Biochemist: How does a binder grip a surface where greasy patches lie among charged side chains? That is the problem at this site on a DsbA family protein from Streptomyces.

The target is: MSDSTTTRPVVLDVWCELQCPDCRTALDDVRALRARYGDLLEPRLRHFPLEKHRHAYAAAQAAEEAAEQGAGWPYVEAVLASTEELAARGEPFLVETARALGLDAEEFDTALIDGRHFLTVDADQAEGKAIGVTGTPTYVIDGERFDGGKSQEGLRERVEAVVDRLLGRAPSSK

The starting minibinder, 79 residues long, is: DSEEEREELEKRMEELQENQFENRMILFELYRLFAEALEEDESEENDKIIKELEEEIEEQIKILRKIREKMKEVEKLLD

Structural biologist: It has to cover those patches while leaving the charges paired or in water. The structures and binding effects here are model predictions, so experiments might show something different.

Biochemist: What does M to Q at position 71, in the binder's second helix, do?

Structural biologist: M71 has no lasting contact with the target. The candidate is predicted to bind more tightly and becomes the working design. Q71 rests against target P92, probably covering the ring while its amide stays hydrated.

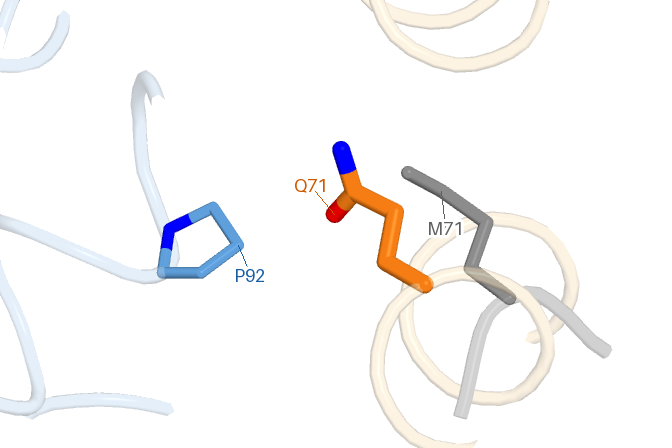
M to Q at position 71 beside target P92, with the old side chain gray, the new one orange and target residues blue. Dashes in these pictures mark polar contacts in a single prediction; the description keeps to bonds found in a majority of the models.

Biochemist: And R to K at position 32, with L to V at position 64?

Structural biologist: R32 touches target F118 and pairs with D122; L64 grazes target I113. Predicted binding is about level, so neither edit stays. K32 keeps both partners and V64 meets I113, but the binder shifts and loses contacts with target R54, H55 and A88, perhaps offsetting its gains.

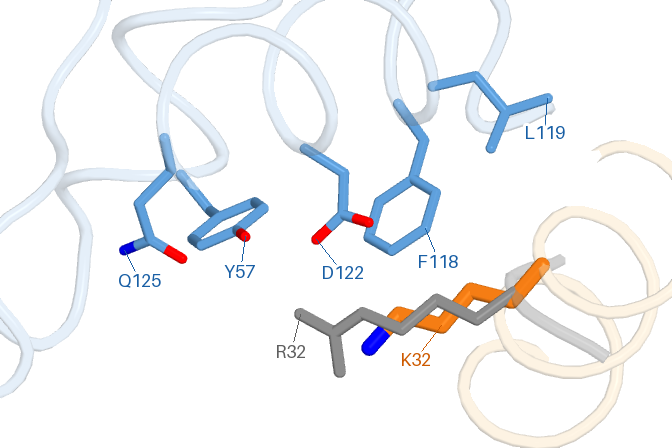
R to K at position 32, near target F118 and D122.

Biochemist: What about F to Y at position 21 and K to Y at position 72?

Structural biologist: F21 lies against target R54, and K72 forms a salt bridge with target D109. The calculation favors the pair, and both carry forward. Y21 keeps the same contact, while Y72 covers target P92 and hydrogen-bonds to D109. That double role may explain the gain, though neither edit is isolated.

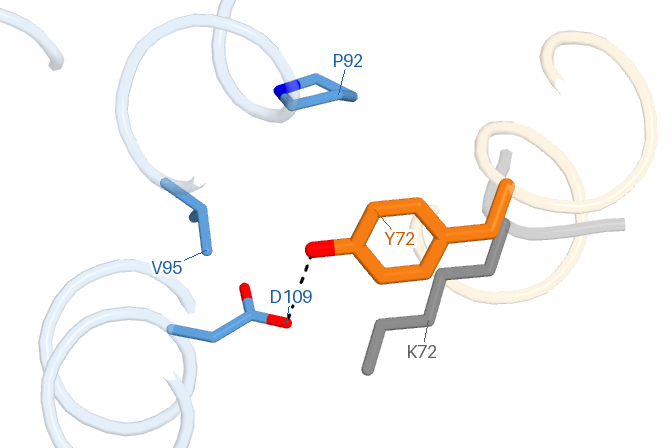
K to Y at position 72, near target P92, V95 and D109.

Biochemist: How does E to W at position 14 fare?

Structural biologist: E14 pairs with target R54. The prediction hardly moves, so E14 stays. Tryptophan leans on R54 instead, apparently an even trade of charge pairing for packing.

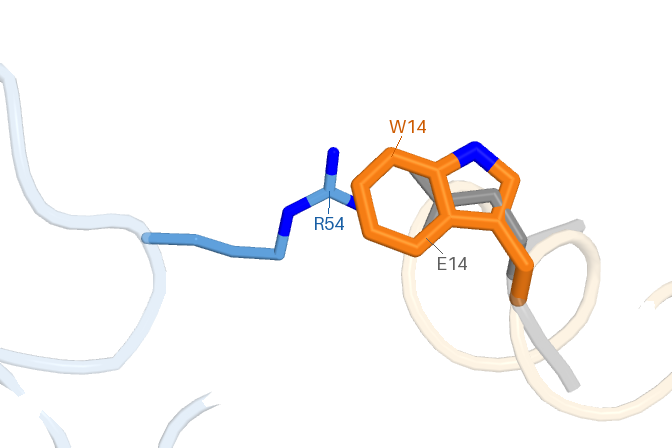
E to W at position 14, beside target R54.

Biochemist: Take Q to S at position 20, F to Y at position 28 and R to A at position 68.

Structural biologist: Q20 touches target E91, and F28 sits against target Y57, Q61 and F118. R68 bridges target E91 and D109 and touches I113. This candidate performs similarly in silico and is set aside. Y28 adds a hydrogen bond to Q61, possibly balancing the salt bridges that A68 lacks and the fainter contact of S20.

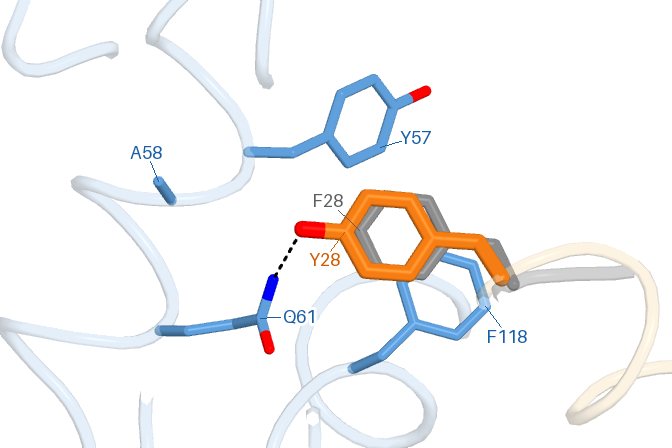
F to Y at position 28, among target Y57, Q61 and F118.

Biochemist: And Q to M at position 17, with E to M at position 75?

Structural biologist: Q17 touches target H55 and hydrogen-bonds to R54 and the A88 backbone; E75 pairs with target R89 and touches P92. The calculation has no real preference, so neither edit is kept. M17 meets A88 and R89, and M75 stays on P92, so nonpolar contact may compensate for the lost polar bonds.

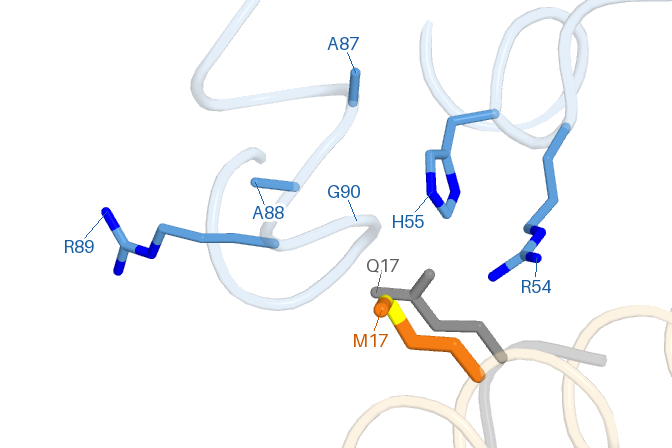
Q to M at position 17, near target R54, H55, A88 and R89.

Biochemist: What follows from R to Y at position 24 and R to L at position 68?

Structural biologist: R24 pairs with target E91 and hydrogen-bonds to the L112 and I113 backbone; R68 bridges target E91 and D109. This is a far poorer predicted binder, and both arginines stay. Y24 keeps the L112 bond, but L68 puts hydrocarbon against the two acids. Losing both positive partners together probably makes those acids costly to cover.

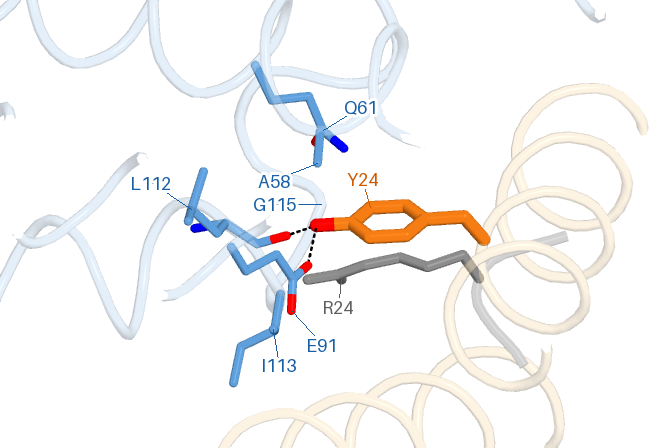
R to Y at position 24, near target A58, E91, L112 and I113.

Biochemist: How about M to K at position 25 and E to L at position 75?

Structural biologist: M25 has no regular partner, while E75 contacts target R89 and P92. Predicted binding is essentially unchanged, and the working design stands. K25 finds no partner either. L75 gives up the R89 salt bridge but keeps P92, suggesting that bridge is dispensable.

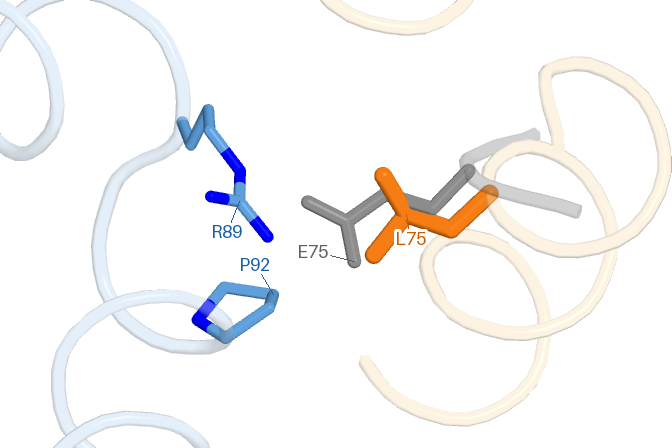
E to L at position 75, beside target R89 and P92.

Biochemist: Consider L to M at position 27, R to N at position 32 and Y to R at position 72.

Structural biologist: L27 skims target I113, D114 and G115; R32 engages target F118 and D122; Y72 covers target P92 and D109. The candidate is strongly disfavored by the calculation and dropped. M27 remains peripheral, N32 loses the D122 salt bridge, and R72 pairs with D109 but leaves P92. Either loss could contribute.

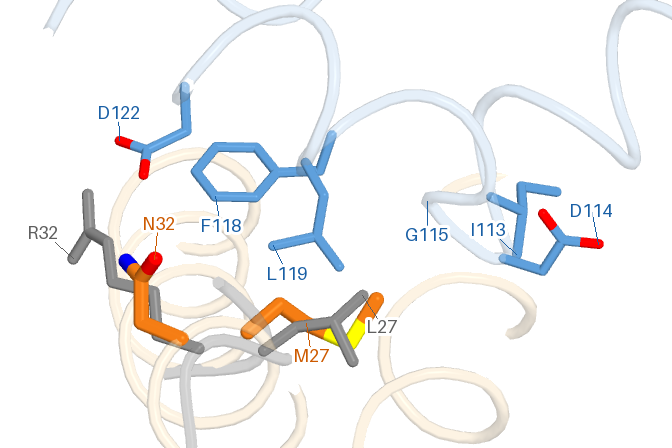
R to N at position 32 and L to M at position 27, near target I113, F118 and D122.

Biochemist: And M to Y at position 13, F to Y at position 28 and E to L at position 75?

Structural biologist: M13 makes no persistent contact. F28 touches target Y57, Q61 and F118, and E75 touches target R89 and P92. This combination outperforms in silico and becomes the working design. Y13 lies against R89 and hydrogen-bonds to its backbone, Y28 bonds to Q61, and L75 retains P92. The latter two edits also appear in neutral candidates, which points toward Y13 without isolating it.

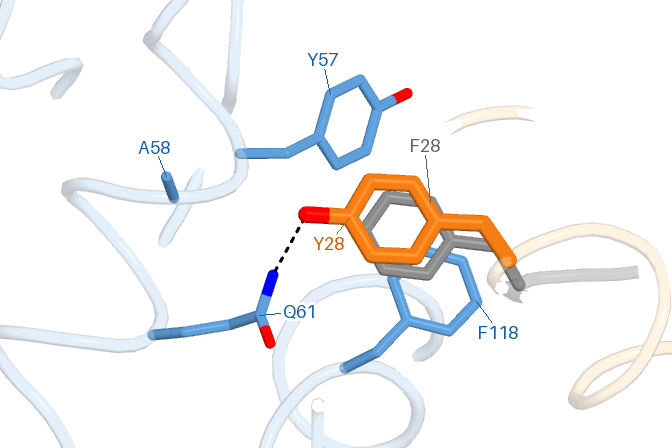
F to Y at position 28, with target Y57, A58, Q61 and F118.

Biochemist: What of R to D at position 24, Y to W at position 28 and R to K at position 68?

Structural biologist: R24 and R68 both pair with target E91, R68 also with D109, and Y28 bonds to target Q61. The candidate is predicted to bind more weakly and is discarded. K68 preserves both its salt bridges, but D24 brings a negative charge near E91, and W28 loses Q61. Repulsion is a plausible contributor.

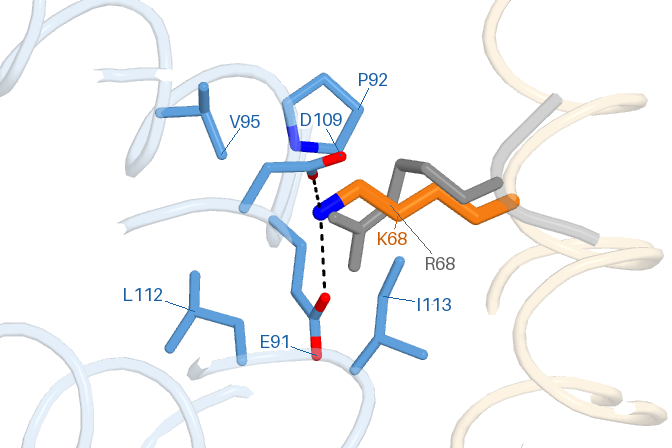
R to K at position 68, near target E91, D109 and I113.

Biochemist: Then Q to N at position 17, R to M at position 24 and R to L at position 65?

Structural biologist: Q17 bonds to target H55 and A88, R24 engages target E91, L112 and I113, and R65 brushes I113. The result is a near tie in silico, so nothing changes. N17 keeps the A88 bond, M24 scarcely reaches E91, and L65 settles on I113. The contacts don't fully explain why losing R24 is tolerated, though binder R68 remains available to E91.

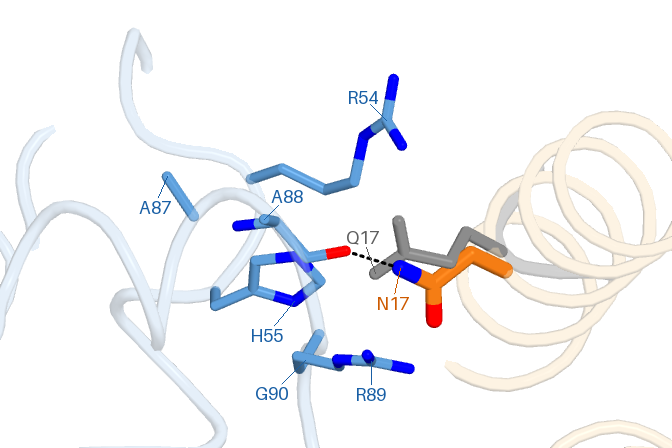
Q to N at position 17, near target H55 and A88.

Biochemist: What happens with Q to H at position 17, E to D at position 18 and Q to Y at position 71?

Structural biologist: Q17 bonds to target H55 and A88, E18 just reaches target R54, and Q71 touches target P92. This candidate underperforms in silico and is left behind. H17 loses both bonds, Y71 still meets P92, and D18 pairs with R54 as binder E14 lets go. The disturbed polar network may be responsible.

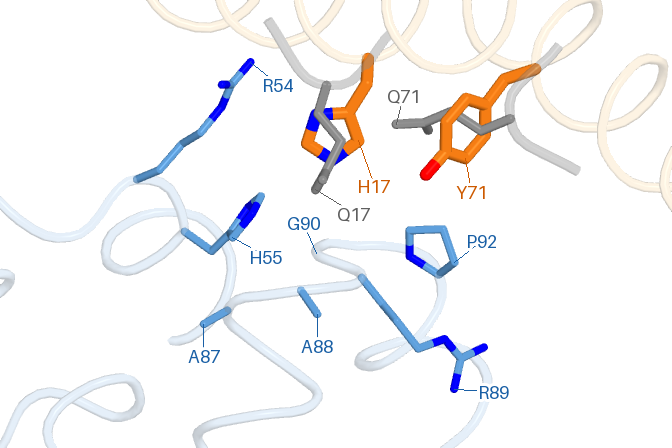
Q to H at position 17 and Q to Y at position 71, with target H55, A88 and P92.

Biochemist: And Q to W at position 71, with Y to R at position 72?

Structural biologist: Both old residues touch target P92, and Y72 bonds to target D109. The calculation disfavors the pair, so neither stays. W71 keeps P92, whereas R72 only pairs with D109, and binder Y13 and E14 lose their partners. As before, arginine may be a poor substitute for the ring, although tryptophan's bulk could also matter.

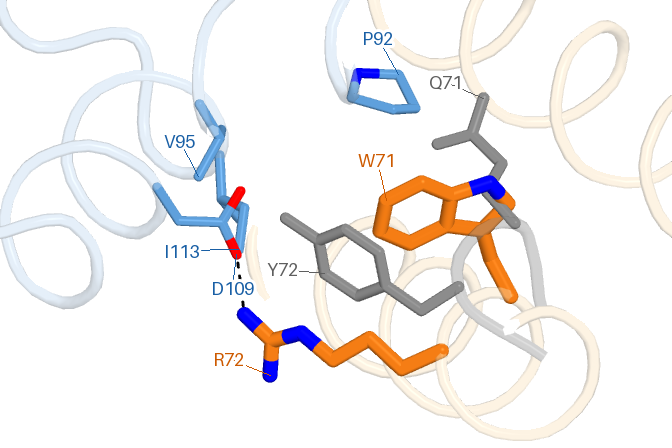
Y to R at position 72 and Q to W at position 71, near target P92 and D109.

Biochemist: How about R to Y at position 24, Y to N at position 28 and Y to F at position 72?

Structural biologist: R24 holds target E91, L112 and I113; Y28 meets target Y57, Q61 and F118; Y72 spans target P92 and D109. Predicted binding is far weaker, and the working design stands. The binder shifts, with Y24 reaching F118, N28 moving to target L119, and F72 leaving D109. Several anchors seem to be disrupted at once.

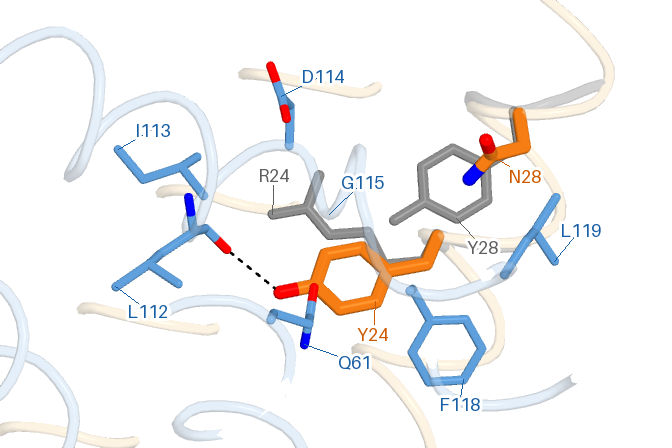
R to Y at position 24 and Y to N at position 28, near target L112, F118 and L119, with the old binder laid onto the new pose.

Biochemist: Which design comes out best overall?

Structural biologist: The one carrying Y13, Y21, Y28, Q71, Y72 and L75. It is a far better predicted binder than the start, with a confidently modelled interface.

Its sequence is: DSEEEREELEKRYEELQENQYENRMILYELYRLFAEALEEDESEENDKIIKELEEEIEEQIKILRKIREKQYEVLKLLD

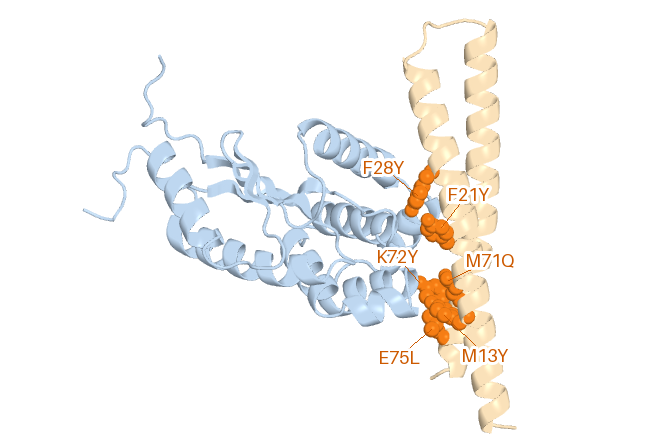
The whole complex, with the target pale blue, the binder pale orange and side chains that differ from the start as orange spheres.

Biochemist: So what does this target want from a binder?

Structural biologist: The predictions favor side chains that combine packing with hydrogen bonding. On the first helix, that means Y13 at target R89, Y28 at target Y57, Q61 and F118, and the unedited Y31 at target D114, F118 and L119. An amide at position 17 suits the target's A88 backbone, though methionine seems tolerated. On the second helix, Q71, Y72 and L75 gather around target P92, with Y72 also bonding to D109. Only Q71 shows a predicted gain as a lone edit.

They also favor positive charge at binder positions 24 and 68, facing target E91 and D109. Some candidates lose one arginine without evident cost, but the one losing both fares far worse. Avoid tyrosine or aspartate at 24, asparagine at 28 or 32, large aromatics at 71 and arginine at 72, remembering that each of these warnings comes from combined edits.